Designing a nanobody against a gammaproteobacterial GTP-binding protein

This site, on a GTP-binding protein from Gammaproteobacteria, mixes charged and amide side chains with hydrophobic ones across helices and a loop. A binder must cover the oily parts while compensating polar groups for the water they lose. All structures and outcomes here come from computer prediction, with nothing measured at the bench.

Target: MAKIPREYLQKRECLGGLVVLMDIRHPLKDLDQQMIEWAVSADLPVMLLLTKADKLSQSARSKQVKMVREAILPFQGDIQVEAFSAQNKIGIDKLAAKLDSWFAPLFV

Starting nanobody: EVQLVESGGGVVQPGGSLRLSCVASRIISSDNIMAWYRQTPGNQRDWLATIFGNGLTKYADSVKGRFTVSRDNAKNTVYLQMNSLRPEDTALYYCRDINNDYWGQGTLVTVSS

Predicted structure:
């Protein structure tokens, strides 16, 4: 896998945050972990979207969200974790609100 | 059901080393995220180290540079190598499978002259 250059991530002063998409059934693969680590080192807020959430029952979805939230605590950064499904509109409002929070200071 | 059993604790002098082992009773996925914690009487369990399925490791500031977590998937074992031990490292040490929220019973480490 190609590695995102650390210098590029650290020079994006106009970017409000990073959204990382990962399959809710197989979260936190090697590239996902690398992207989180780079974003946190650049003081960039991160939103992790656990995609295809409609493939799991509500209880299984909650379990996976909880597991990911606990697993990423050692990264220490500003990281929010949400279940997501564009097809069933799960998590769309939370994504929109997070994006608005990142860009609101730019439009004041 | 998986049981985790920690071993390797004991009494050691300051500056000494110990290697803790955590053996799972059944095969756990190599992708499971494993962690070490410790607890002193009257306190909450403190996170120490995490090892991810790909081998990425993370450490609490209090142990960074002194402790090393590793795993041997063929033996269903996670290790915590503890070097340069200090009296404040005295605690009951626990292994955890984060994916399933399984905990071991703990192994006692005492650092005393």
């Amino acid at each position: 896998m190609a590695k995102i250059p650390r210098e590029y991530l650290q020079k994006r002063e106009c970017l409000g945050g990073l959204v990382v998409l990962m399959d809710i059934r197989h979260p936190l693969k090697d590239l996902d972990q690398q992207m989180i680590e780079w974003a946190v080192s650049a003081d960039l807020p991160v939103m992790l979207l656990l995609t295809k959430a409609d493939k799991l029952s509500q209880s299984a979805r909650s379990k996976q969200v909880k597991m990911v939230r606990e697993a990423i605590l050692p990264f220490q950064g500003d990281i929010q974790v949400e279940a997501f499904s564009a097809q069933n509109k799960i998590g769309i409002d939370k994504l929109a609100a997070k994006l608005d929070s990142w860009f609101a200071p730019l439009f004041v | 059901e998986v049981q985790l059993v920690e071993s390797g604790g004991g009494v050691v002098q300051p500056g000494g080393s110990l290697r803790l082992s955590c053996v799972a009773s059944r095969i756990i996925s190599s992708d499971n995220i494993m962690a070490w914690y410790r607890q002193t009487p009257g306190n909450q369990r403190d996170w120490l180290a995490t090892i991810f399925g790909n081998g990425l490791t993370k450490y609490a500031d209090s142990v960074k540079g002194r402790f090393t977590v590793s795993r041997d998937n063929a033996k269903n074992t996670v290790y915590l190598q503890m070097n340069s031990l200090r009296p404040e490292d005295t605690a009951l040490y626990y292994c955890r499978d984060i994916n399933n929220d399984y905990w071991g019973q703990g192994t006692l480490v005492t650092v005393s002259s």

Numbering runs sequentially along each chain, without an antibody numbering scheme. Each round is compared with the working design, the best so far.

Round 1. The binder's Lys58, in CDR2, forms a salt bridge with target Glu37 and lies against Pro74 and Phe75. Would K58N change predicted binding? Result: Yes, it is far weaker, and no reliable pose emerges. Asparagine probably lacks both the charge and the reach that lysine supplies.

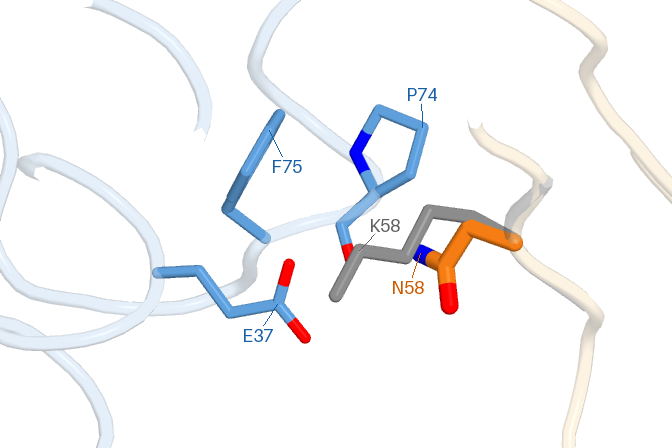
K58N overlaid on the earlier pose near Glu37, Pro74 and Phe75, with the old side chain gray, the new one orange and target residues blue. These views use one predicted model apiece and draw its polar contacts as dashes; the description keeps to bonds found in a majority of the models.

Round 2. Binder Leu56, in CDR2, rests on target Phe75. Does L56F weaken predicted binding? Result: Yes, greatly, and the model cannot place the binder with confidence. A larger, rigid ring may not fit where leucine does.

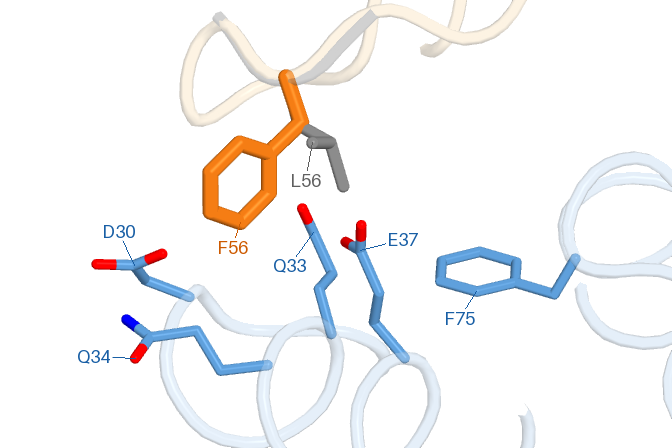
L56F overlaid on the earlier pose near target Glu37 and Phe75.

Round 3. Binder Thr57, in CDR2, makes no consistent target contact. Should T57K go into affinity maturation? Result: Optional; predicted binding seems unaffected, and the working design keeps threonine. Lysine finds no steady partner either, which probably explains the tolerance.

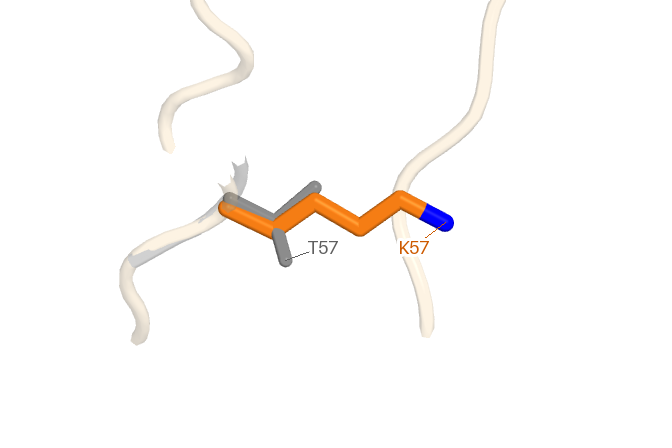
T57K, with no target residue close enough to draw.

Round 4. Binder Ile33, in CDR1, touches target Leu28. True or false: I33V would cost predicted binding. Result: True, and the loss is large, leaving no dependable pose. Valine is just one carbon smaller, which suggests that this hydrophobic contact needs a close fit.

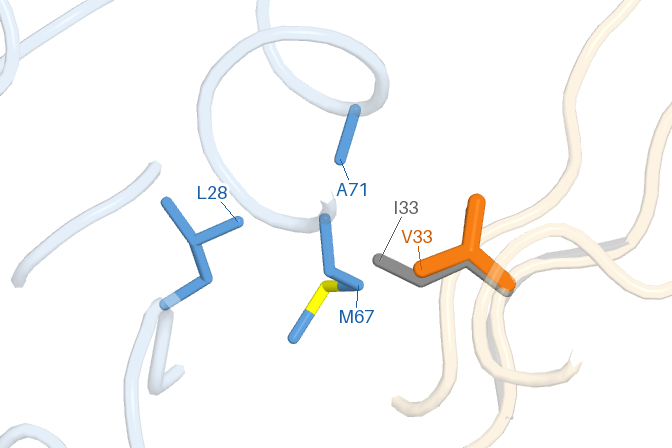
I33V overlaid on the earlier pose near target Leu28, Met67 and Ala71.

Round 5. Binder Asn54, in CDR2, hydrogen-bonds to target Asp30 and Gln33 and sits against Asp30. Would N54Y alter predicted binding? Result: Yes, it is stronger, and the substitution joins the working design. Tyr54 has a backbone hydrogen bond to Asp30 and packs against Gln33 and Gln34. Its broad ring probably helps by covering these glutamines.

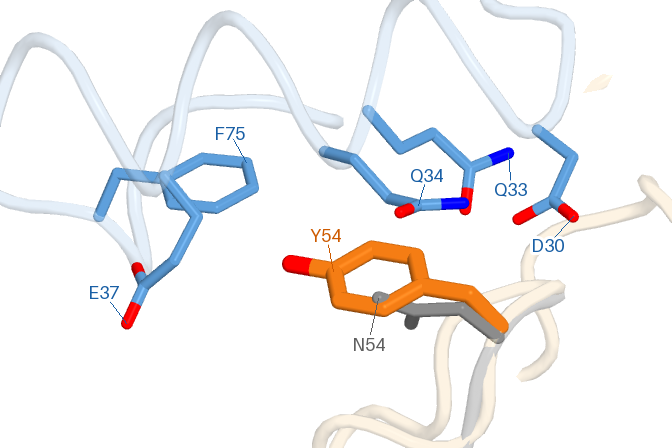
N54Y near target Asp30, Gln33 and Gln34, with the old binder overlaid on the new pose.

Round 6. Binder Gly53, in CDR2, makes a backbone hydrogen bond to target Gln33. Does G53Y make for a weaker predicted binder? Result: Yes, weaker. Tyrosine keeps that bond and touches Asp30, while binder Asp31 loses its close like-charge approach to Asp30. These contacts do not explain the decline; perhaps the loop needs glycine's conformational freedom.

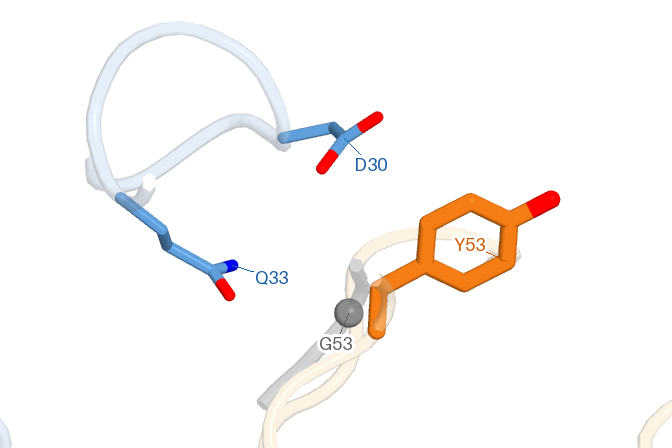
G53Y beside target Asp30 and Gln33.

Round 7. In the binder's CDR3, Ile98 contacts target Met67 and Ala71, while Asp101 has no steady partner. Should I98F and D101N go forward together? Result: Yes; they seem to boost predicted binding, and both are kept. Phe98 adds Glu70 to the old contacts, and Asn101 meets Lys63 and Met67 and hydrogen-bonds to Gln64. Fuller coverage of this helix may help, but neither substitution can be credited alone.

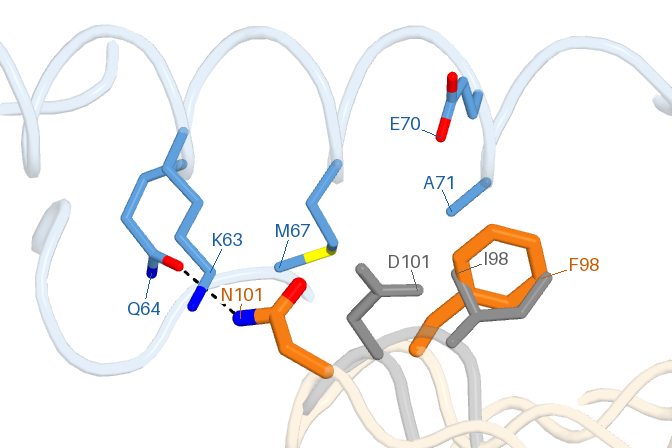
I98F and D101N beside target Lys63, Gln64, Met67, Glu70 and Ala71.

Round 8. Binder Arg96, in CDR3, forms a salt bridge with target Glu70. True or false: R96H would sacrifice some predicted binding. Result: True. Histidine makes no lasting target contact, although binder Tyr54 now touches Asp30. Shorter and mostly uncharged, histidine probably cannot replace the ion pair.

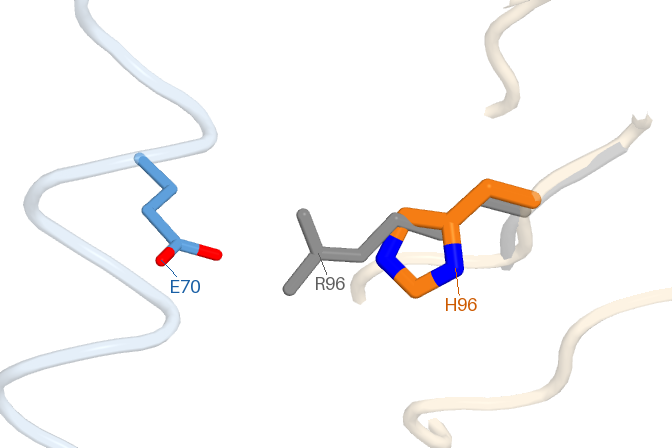
R96H near target Glu70.

Round 9. Binder Asp31, in CDR1, lies against target Asp30 and makes a backbone hydrogen bond to Gln33. Would D31E shift predicted binding? Result: No, essentially not, and aspartate stays. Glutamate preserves both contacts and the charge, so its extra length seems to matter little.

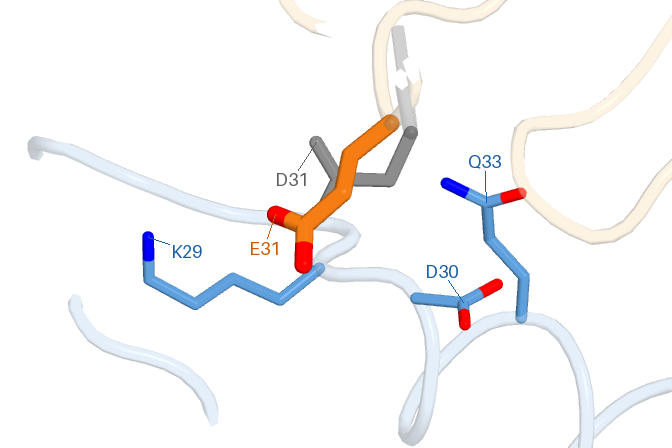
D31E beside target Lys29, Asp30 and Gln33.

Round 10. Binder Ile33 now touches target Leu28 and Gln33, and binder Phe52, in CDR2, packs against Gln33 and Phe75. Do I33F and F52L together weaken predicted binding? Result: Yes, severely, with no trustworthy pose. Enlarging one side chain while shrinking the other may spoil the fit, though this round cannot separate their effects.

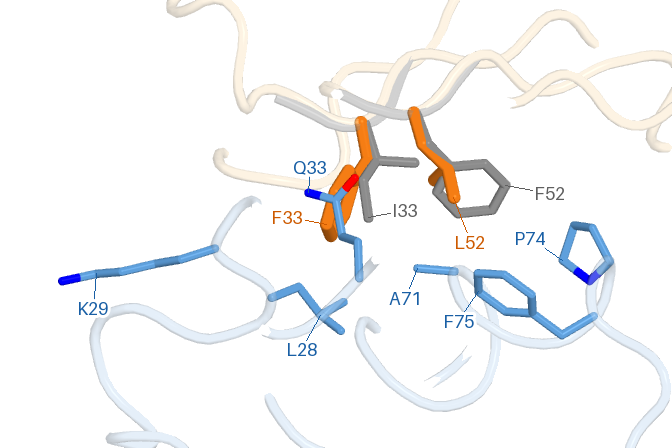
I33F and F52L overlaid on the earlier pose near target Leu28, Gln33 and Phe75.

Round 11. Binder Phe52 spans target Gln33 and Phe75. Should F52L alone be adopted? Result: No; it seems to undermine predicted binding badly. Leucine keeps Phe75 but loses Gln33, and new contacts from binder Tyr54 to Asp30 and Lys58 to Phe75 do not compensate. Bridging both residues probably takes the ring. This loss could account for round 10, leaving the effect of I33F unknown.

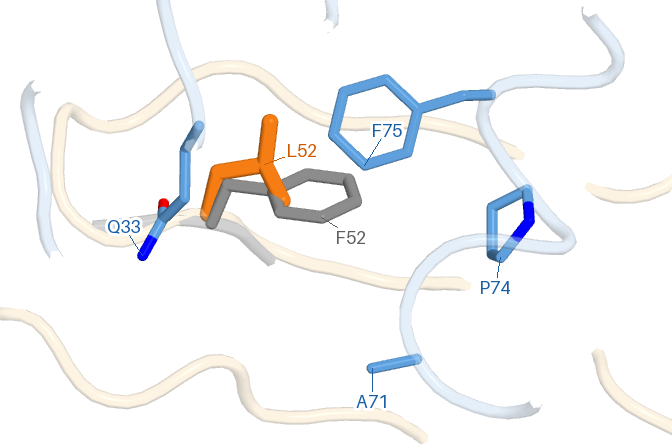
F52L near target Gln33 and Phe75.

Round 12. Alongside Phe52 and its contacts with target Gln33 and Phe75, binder Tyr54 has a backbone hydrogen bond to Asp30 and covers Gln33 and Gln34. True or false: F52L with Y54K would cost predicted binding. Result: True, by a wide margin. Leu52 touches Pro74 and Phe75, and Lys54 forms a salt bridge with Glu37, which binder Leu56 no longer contacts. The new ion pair does not rescue F52L, but lysine's own effect is unresolved.

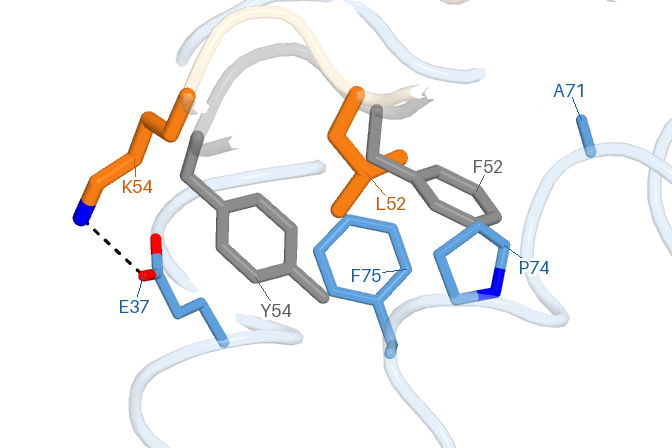
F52L and Y54K near target Glu37, Pro74 and Phe75, with the old binder overlaid on the new pose.

Round 13. Binder Tyr54 engages target Asp30, Gln33 and Gln34. Would Y54G make a difference to predicted binding? Result: Yes, it is weaker. Glycine only grazes Asp30 and Gln33, while binder Lys58 picks up Phe75. This supports the inference that the ring's coverage is useful.

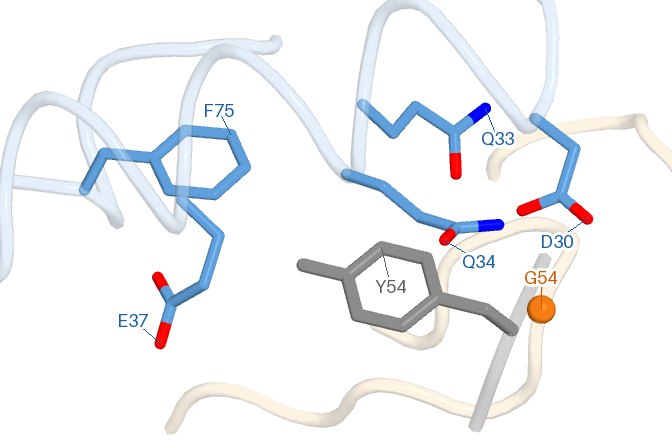
Y54G near target Asp30, Gln33 and Gln34.

Round 14. Binder Asp31 contacts target Asp30 and Gln33, and binder Leu56 now rests on Glu37. Do D31M and L56R together lower predicted binding? Result: Yes, sharply. Met31 has no steady contact, while Arg56 forms salt bridges with Asp30 and Glu37, hydrogen-bonds to Gln33 and touches Gln33 and Phe75. Binder Tyr54 and Lys58 gain packing, but Gly53 and Tyr54 lose their backbone hydrogen bonds, and binder Ile33 leaves target Gln33. This rearrangement may outweigh the salt bridges, though neither substitution is isolated.

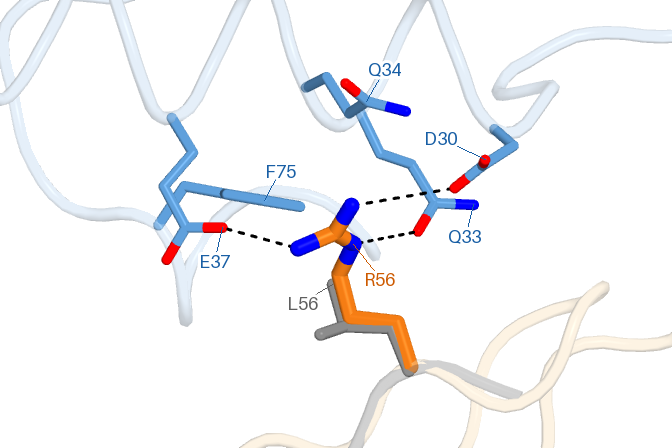
L56R near target Asp30, Gln33, Glu37 and Phe75, with the old binder overlaid on the new pose.

Round 15. Binder Asn99, in CDR3, hydrogen-bonds to the backbone of target Leu28. Should N99Q be carried forward? Result: Yes; predicted binding improves, and it enters the working design. Glutamine makes the same bond, so the contacts do not explain the gain. Its extra length might allow better geometry.

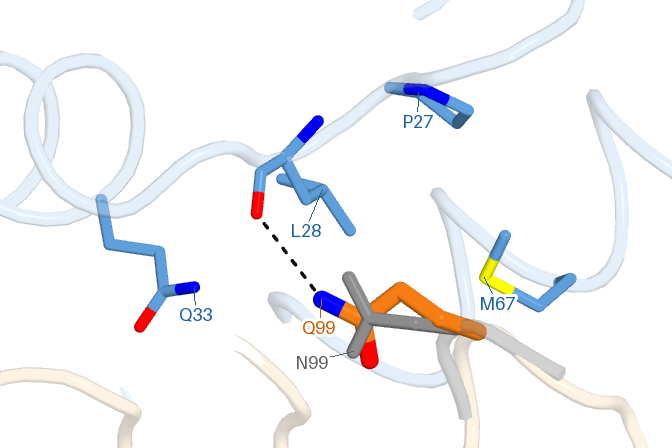
N99Q beside target Pro27 and Leu28.

Round 16. Binder Phe52 now contacts target Gln33, Pro74 and Phe75. True or false: F52V would give up predicted binding. Result: True, a great deal of it. Valine retains Pro74 and Phe75 but misses Gln33; elsewhere, binder Thr50 gains Pro74 and Asn101 loses Lys63. Like leucine, valine seems too small to span this patch.

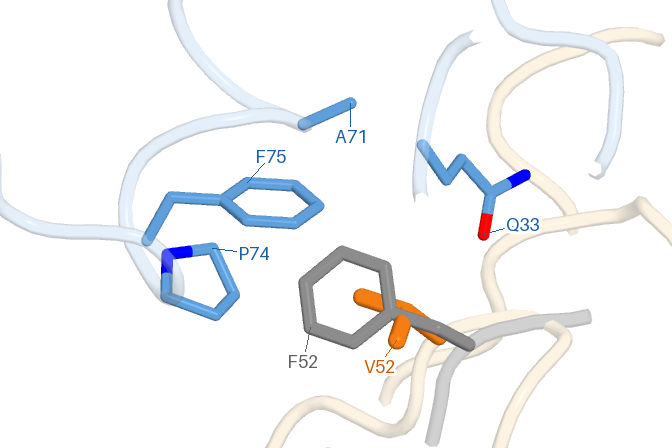
F52V near target Gln33, Pro74 and Phe75.

The best design overall carries N54Y, I98F, N99Q and D101N. It has a confidently modelled interface and is predicted to bind far better than the starting nanobody.

Final design: EVQLVESGGGVVQPGGSLRLSCVASRIISSDNIMAWYRQTPGNQRDWLATIFGYGLTKYADSVKGRFTVSRDNAKNTVYLQMNSLRPEDTALYYCRDFQNNYWGQGTLVTVSS

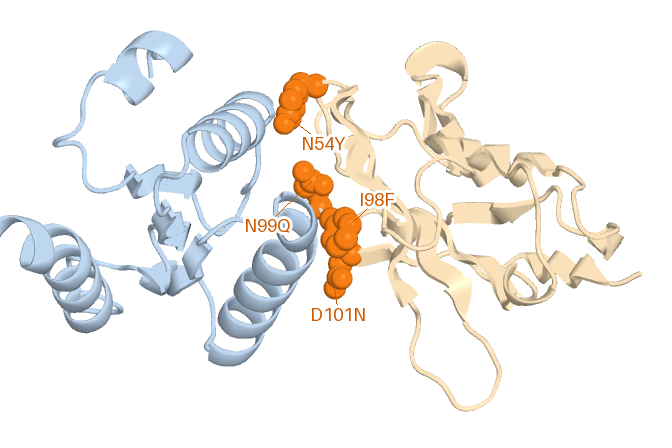
The whole final complex, with the target pale blue, the binder pale orange and side chains that differ from the start as orange spheres.

Against this target, the predictions favor aromatic coverage and closely fitted hydrophobic side chains. Binder Phe52 spans target Gln33, Pro74 and Phe75, Tyr54 covers Gln33 and Gln34, and Ile33 meets Leu28. Leu56, Gly53 and Lys58 are best retained, although Lys58 ends up against Pro74, as framework Trp47 is, without its original salt bridge.

In CDR3, they favor a long, positive side chain at 96 for target Glu70, glutamine at 99 for the Leu28 backbone, and Phe98 paired with Asn101 along the helix bearing Lys63 and Met67. Position 57 tolerates lysine, and position 31 accepts either acidic residue.

The predictions argue against smaller side chains at binder positions 33, 52 and 54, against added bulk at 53 and 56, and against trading established packing and backbone hydrogen bonds for new salt bridges.